Student: A tyrosine on one of the target's helices lies at the heart of this site. The target is a PadR family transcriptional regulator from Lachnospiraceae: MYDRTQLNRGILEGCILKLLSEESIYGYKLIERLKEQGFEDIKAGTVYPILKRLVKQGFIITEEYPSTIGPTKKYYSLTNEGVIYLNEFLKNWESVFVIVNNILFHSRIV

The starting design is a 67-residue minibinder: SIEDSLDALEMAADEMEELAEEYYAAKEQGNEEYANEAFKEFIKMAQKDLPEIMEELEEAIEEELEQ

Backbone model:
């Protein structure tokens, strides 16, 4: 059986940055969002170290928001450097996606 | 790695603590729906995420010992 972990390695970081560009979110909820998008086998043990690395690289930060309903929560948010890095990823992914699909599926001419 | 597994364990535990605080705060406010949601997620992390992280840590330790 093909192990999708190999296929996912190069893209998961970019997907996390993209989700964080759309909303600030706490870690367990980010894992849930990834699963909803189709990463059904994604594990906390994979996502949390990526988050820690992205914080260390300065691409995301943790923020505490006061809540009108409950205690203060810690959310992950994209930094300006994170936005730049995400945009570079998106441009490269678009190019790579076209190249890879052309190689893999070019013989699908009707 | 052992370090990755320990990082994941620490981060998951921190979020479970936040969920427990949310649960008790919501209970005091009478917000049963919010309290139930926090409790549900806390249980999921305790029963699924933490055991998975511990398995990954055990595997990482075994790999280190085989060297």

How do they meet?

Tutor: That tyrosine is target Y48. The binder's first helix rests M11 against it and hydrogen-bonds to it through E15, while the second helix covers target Y28 and A44. All structures and binding effects here are computed, not measured, and may be mistaken. Each mutant is compared with the baseline, the best design so far.

Student: Which way does binding move with the binder replacements E21N and N31L?

Tutor: Predicted binding improves, and both enter the baseline. Binder N21 lies against target P71 as the glutamate did, and loop position 31 still only grazes target I69. Binder A25 gains contact with P71, while binder Q29 stops packing against I69. The helix may sit better by the proline, but neither replacement can be credited alone.

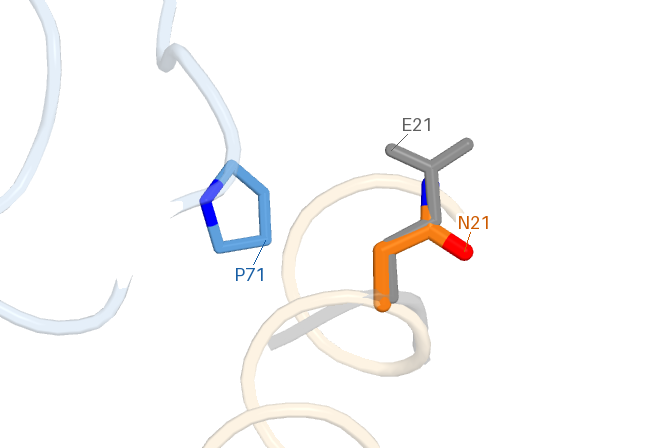
E21N beside target P71, with the old side chain gray, the new one orange and target residues blue. Dashes in these pictures mark polar contacts in a single prediction; a bond that most other predictions lack is treated as absent in the text.

Student: Is the mutant with K48N and E56G tighter or looser?

Tutor: Tighter, by prediction, so both are kept. On the binder's second helix, N48 removes a positive charge near target K35, and G56 gives up faint contact with target K43, G45 and T46. Binder E41 also gains a salt bridge to target K29. Relief of repulsion plausibly contributes.

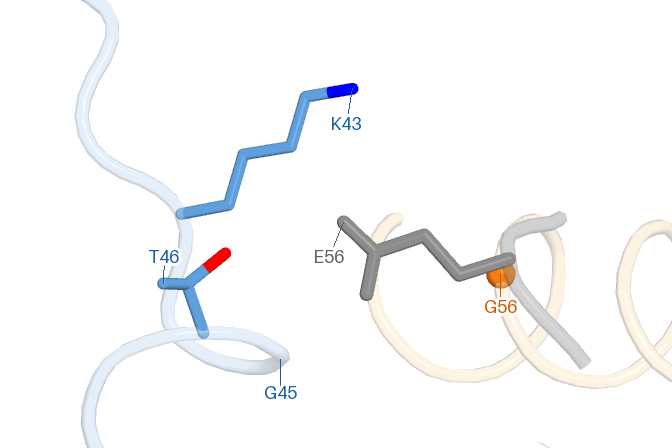
E56G near target K43, G45 and T46.

Student: What do D4S and D49S do to affinity?

Tutor: They lower predicted affinity, and the baseline stands. Binder S4 still meets target P49, but binder S49 hardly reaches target A44, where the aspartate rested. Binder E15 also loses packing against target Y28. Serine may be too short at 49, though the pair hides each replacement's share.

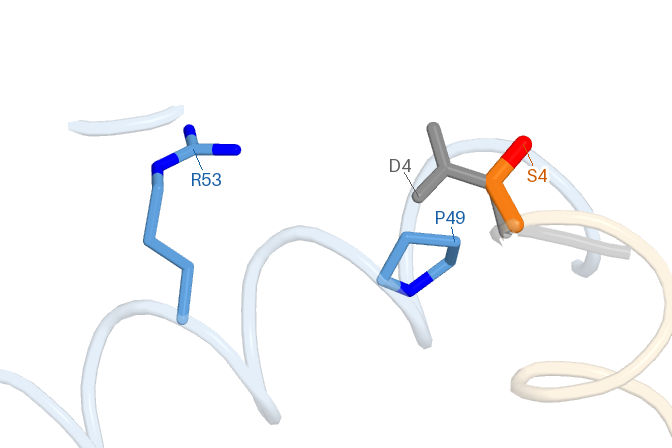
D4S with target P49 and R53.

Student: How does binding respond to A26R with E52M?

Tutor: It is predicted to deteriorate sharply, and no reliable bound arrangement emerges. In the baseline, binder A26 just brushes target I69, while binder E52 lies against target K43 and hydrogen-bonds to the backbone of A44 and G45. Methionine cannot replace those bonds, and arginine might crowd the target loop, but both explanations are conjecture.

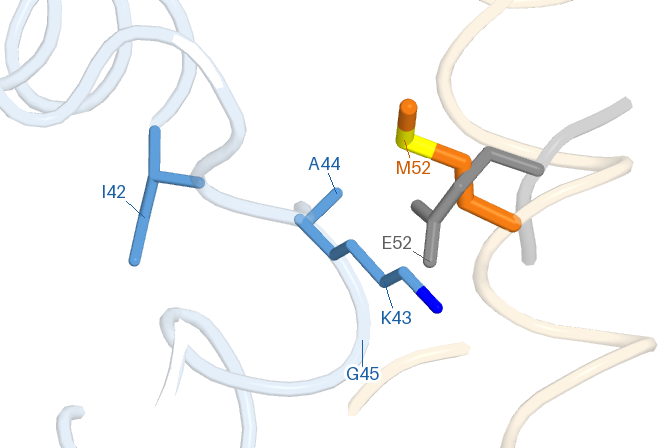
E52M beside target I42, K43, A44 and G45.

Student: Do E17K and K44D make a tighter or a looser binder?

Tutor: A tighter one in the model, and both carry forward. Binder position 17 has no lasting target contact either way. Binder K44 had a salt bridge with target E32; D44 instead sits against target Y28 and hydrogen-bonds to it, a natural pairing for carboxylate and tyrosine. Binder E18 also gains a bond to the backbone of target K74. These gains may outweigh the first helix's lost packing against Y28.

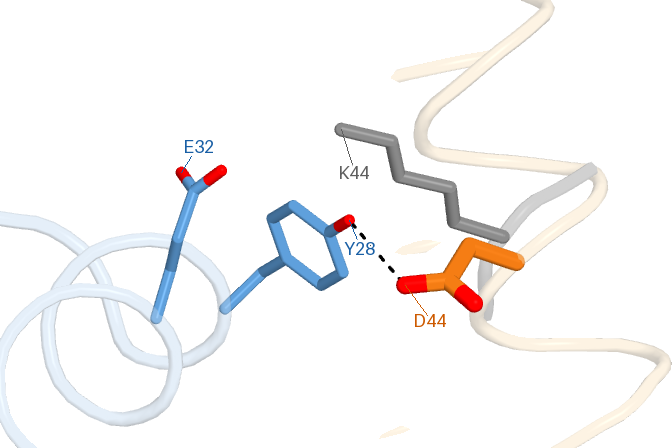
K44D with target Y28 and E32.

Student: What happens to affinity with E15F and E22D?

Tutor: Computed affinity falls steeply. Binder F15 nestles among target Y28, Y48 and Y76, but forfeits the glutamate's hydrogen bonds to Y48 and the backbone of G27 and Y28. The shorter binder D22 loses the salt bridge to target K73. Aromatic packing apparently cannot repay those polar losses.

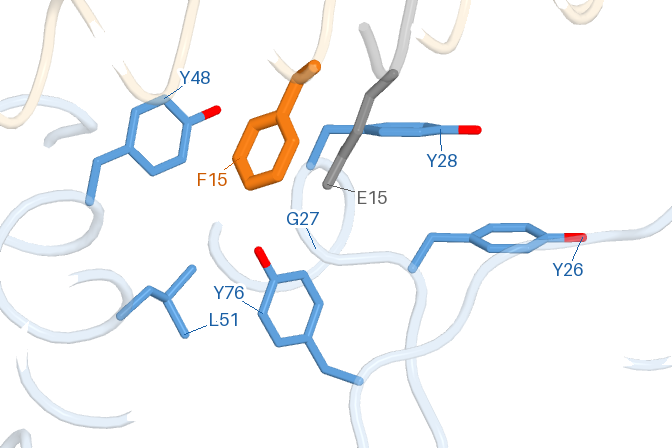
E15F among target Y26, G27, Y28, Y48, L51 and Y76.

Student: In which direction do D7Y and E52R take binding?

Tutor: Far downward, the prediction says, with no dependable placement of the binder. Previously binder D7 formed a salt bridge with target K52, and binder E52 lay against target K43. Removing acids beside these lysines, and adding a positive charge, probably spoils the electrostatic match.

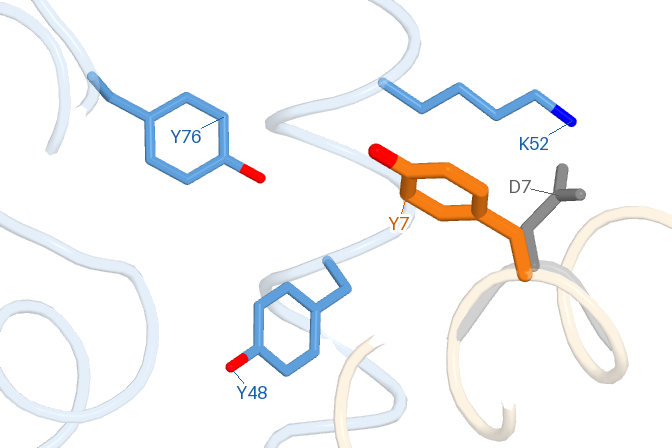
D7Y near target Y48, K52 and Y76.

Student: Is the E37K and I53Q mutant tighter or looser than the baseline?

Tutor: Much looser, as modelled. Binder K37 gains a hydrogen bond to target Y26, but binder E41 loses its salt bridge to target K29. Binder Q53 meets target G45 where isoleucine met A44. A polar amide may be a poor substitute for hydrocarbon against that alanine's methyl group.

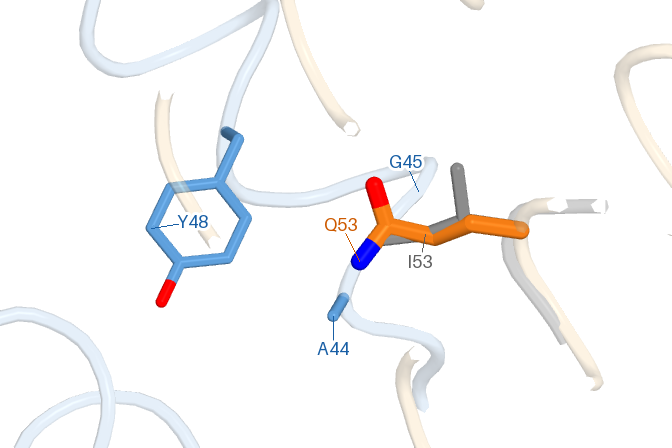
I53Q beside target A44, G45 and Y48.

Student: How do D44K and I53L affect affinity?

Tutor: They are expected to lower it greatly. Restoring binder K44 recovers the salt bridge with target E32 but sacrifices the hydrogen bond and packing with target Y28. Binder L53 still touches target A44. This fits the tyrosine being the more valuable partner, although leucine's different shape could also cost something.

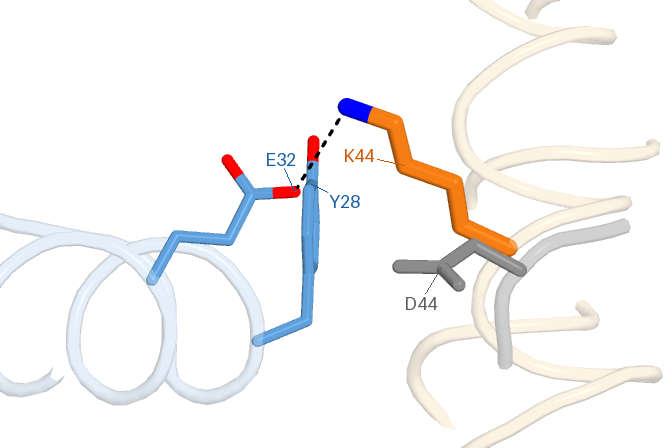
D44K with target Y28 and E32.

Student: Which way does binding go with M11Y and Q29E?

Tutor: Predicted binding deteriorates badly, and the complex is too uncertain to read contacts from. Baseline M11 fits against target Y48 and K52, where a rigid ring may not settle as flexible methionine does. Binder Q29 hydrogen-bonds to the backbone of target I69, and glutamate lacks its amide donor.

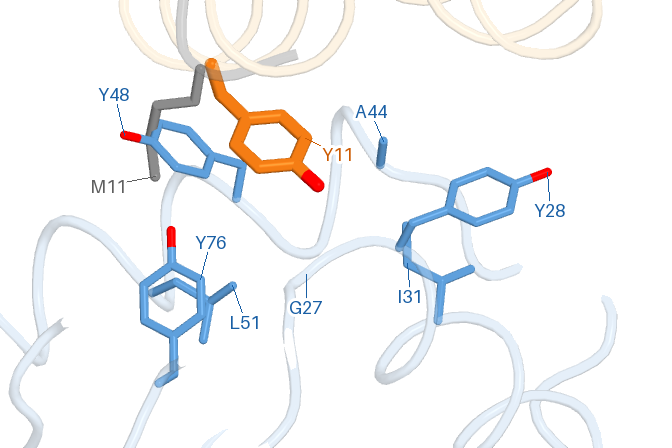
M11Y amid target residues including Y28, Y48, L51 and Y76.

Student: Tighter or looser with E18R and L19E?

Tutor: Neither; predicted affinity roughly matches the baseline, which stays. Binder R18 trades a backbone bond with target K74 for a salt bridge to target E64 and a hydrogen bond to T72, but brings its charge close to K74. Binder E19 gains a salt bridge to target K73 as binder E22 loses its own. The exchanges seem to cancel.

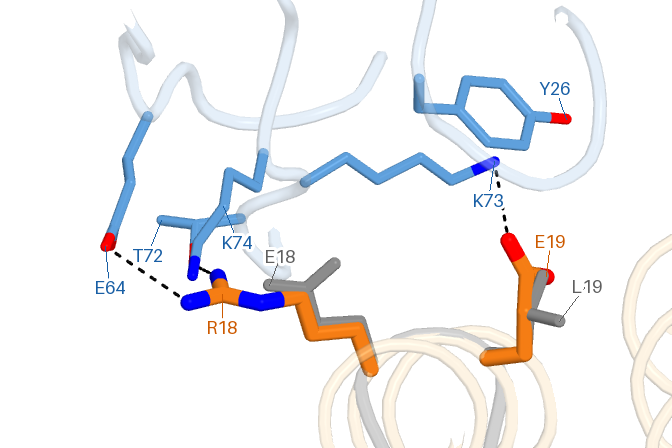
E18R and L19E with target Y26, E64, T72, K73 and K74.

Student: What do A8E and D44M do to affinity?

Tutor: They cut it severely in the prediction, leaving no trustworthy docking. Binder A8 sits against target P49, possibly with little room for a charged side chain. Methionine at binder 44 cannot reproduce the aspartate's hydrogen bond to target Y28. Either could be responsible.

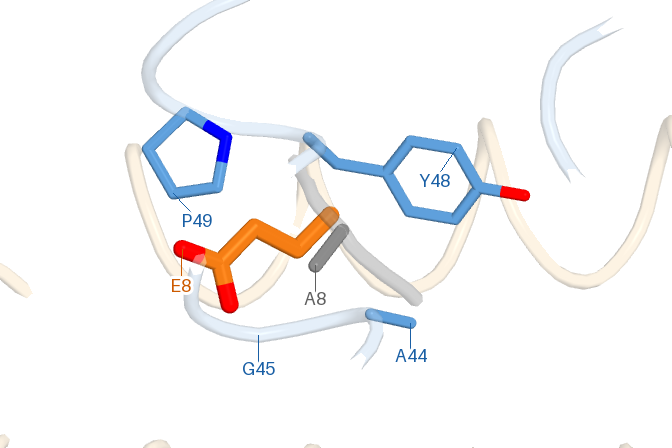
A8E near target A44, G45, Y48 and P49.

Student: How does binding change with E18Q and I53M?

Tutor: It deteriorates in the model. Binder Q18 keeps the backbone bond to target K74, and binder M53 reaches target Y48 as well as A44. However, binder E22 and A26 come away from target I69, and binder A25 from target P71. Those more distant losses may outweigh the added packing.

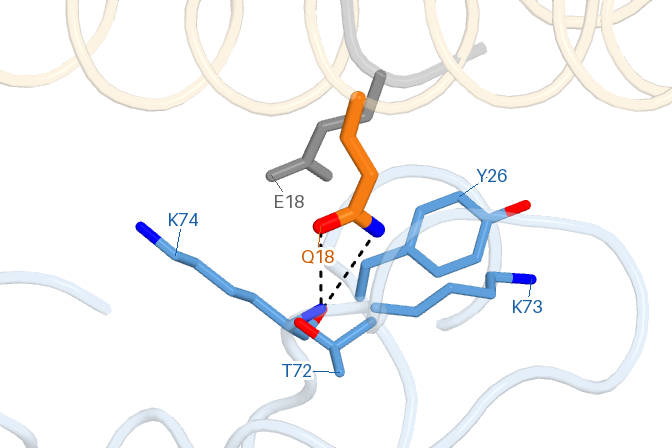
E18Q beside target Y26, T72, K73 and K74.

Student: Is the mutant carrying E15D and D49G tighter or looser?

Tutor: Far looser, by prediction. Binder D15 retains hydrogen bonds to target Y48 and the Y28 backbone but loses target G27. Binder G49 scarcely meets target A44, which the aspartate covered, and glycine can also destabilize a helix. This pair alone cannot separate the effects.

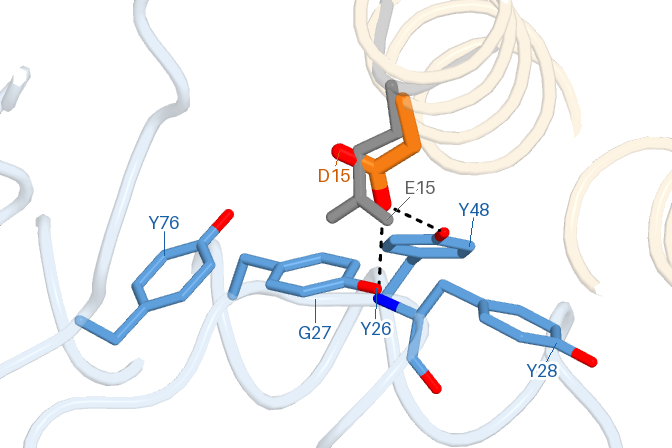
E15D among target Y26, G27, Y28, Y48 and Y76.

Student: What is the effect of A8M and E18D on affinity?

Tutor: A large predicted drop. Binder D18 preserves the glutamate's contacts with target K73 and K74. Binder M8 touches target G45 as well as P49, but its neighbours D4, M11 and A12 lose contact with target P49, K52 and Y48, respectively. The extra bulk may wedge the first helix away.

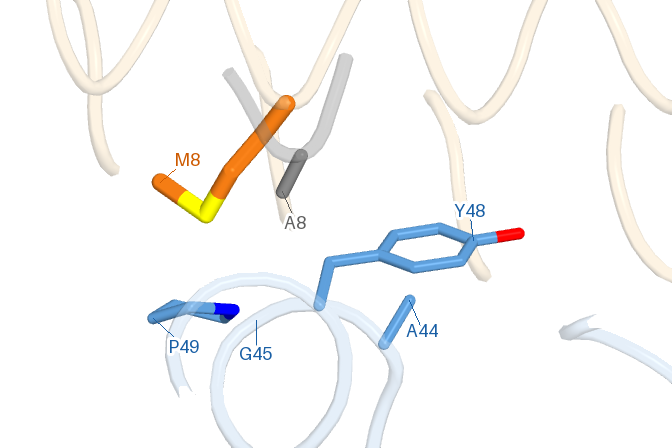
A8M with target A44, G45, Y48 and P49.

Student: Where do A26V and I53T take binding?

Tutor: Computed binding deteriorates greatly. Binder V26 still meets target I69, binder T53 still meets target A44, and only the packing of binder E22 against I69 disappears. The contacts do not explain so large a change.

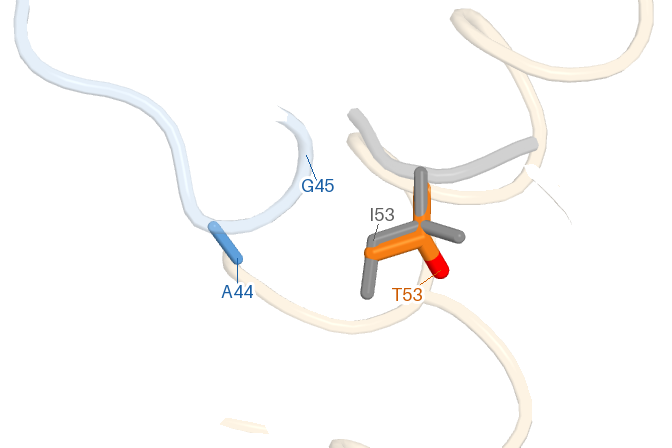
I53T beside target A44 and G45.

Student: Do M11K and I53V tighten or loosen the hold?

Tutor: They are predicted to loosen it drastically, with no credible bound structure. Lysine at binder 11 would put a positive charge where methionine lies against target Y48 and K52, inviting repulsion. Valine at binder 53 would offer target A44 less hydrocarbon. Both are inferences from the baseline.

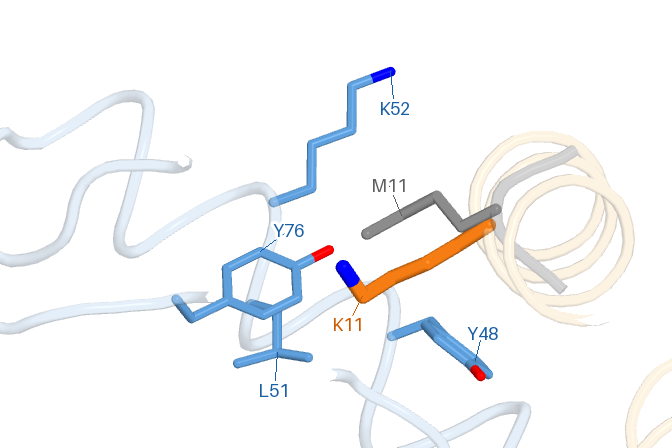
M11K laid onto the earlier design's pose, with target Y48, L51, K52 and Y76.

Student: What does E15D do to affinity alongside E28A?

Tutor: Nothing meaningful; predicted affinity holds steady, and the baseline is unchanged. Binder D15 again loses target G27 while keeping its bonds to target Y28 and Y48, and binder position 28 makes no persistent contact before or after. Unless E28A compensates, aspartate is tolerated at 15, which points to D49G as the main cost in the earlier pairing.

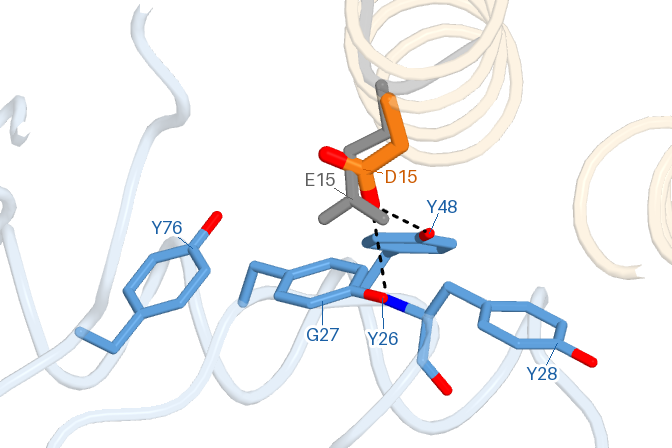
E15D with target Y26, G27, Y28, Y48 and Y76.

Student: Which design comes out best overall?

Tutor: The one carrying E17K, E21N, N31L, K44D, K48N and E56G. It is predicted to bind far better than the start, with a confidently modelled interface: SIEDSLDALEMAADEMKELANEYYAAKEQGLEEYANEAFKEFIDMAQNDLPEIMEGLEEAIEEELEQ

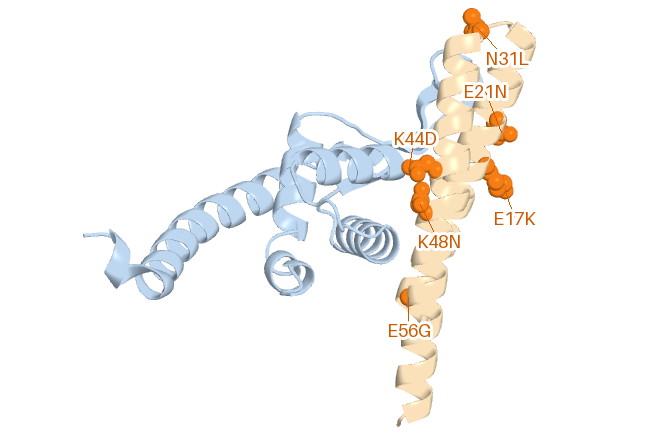
The whole final complex, with the target pale blue, the binder pale orange and side chains that differ from the start as orange spheres.

Student: So what does this target want from a binder?

Tutor: The predictions favor acidic side chains facing its tyrosines and lysines, with closely fitted nonpolar groups between them. Binder position 15 suits glutamate, or apparently aspartate, bonding to target Y48 and the Y28 backbone. Binder D44 engages the Y28 side chain, while binder D7, E22 and E41 pair with target K52, K73 and K29. For packing, they favor binder M11 against target Y48, small alanines at binder 8 and 26 against target P49 and I69, and binder D49, E52 and I53 over target K43 and A44.

They disfavor bulk at binder 8 or 26, a ring at 11 or 15, lysine at 11 or 44, a shortened side chain at 49, and loss of the acid at 52 or the isoleucine at 53. Since the replacements come in pairs, each of these single-position preferences remains an inference.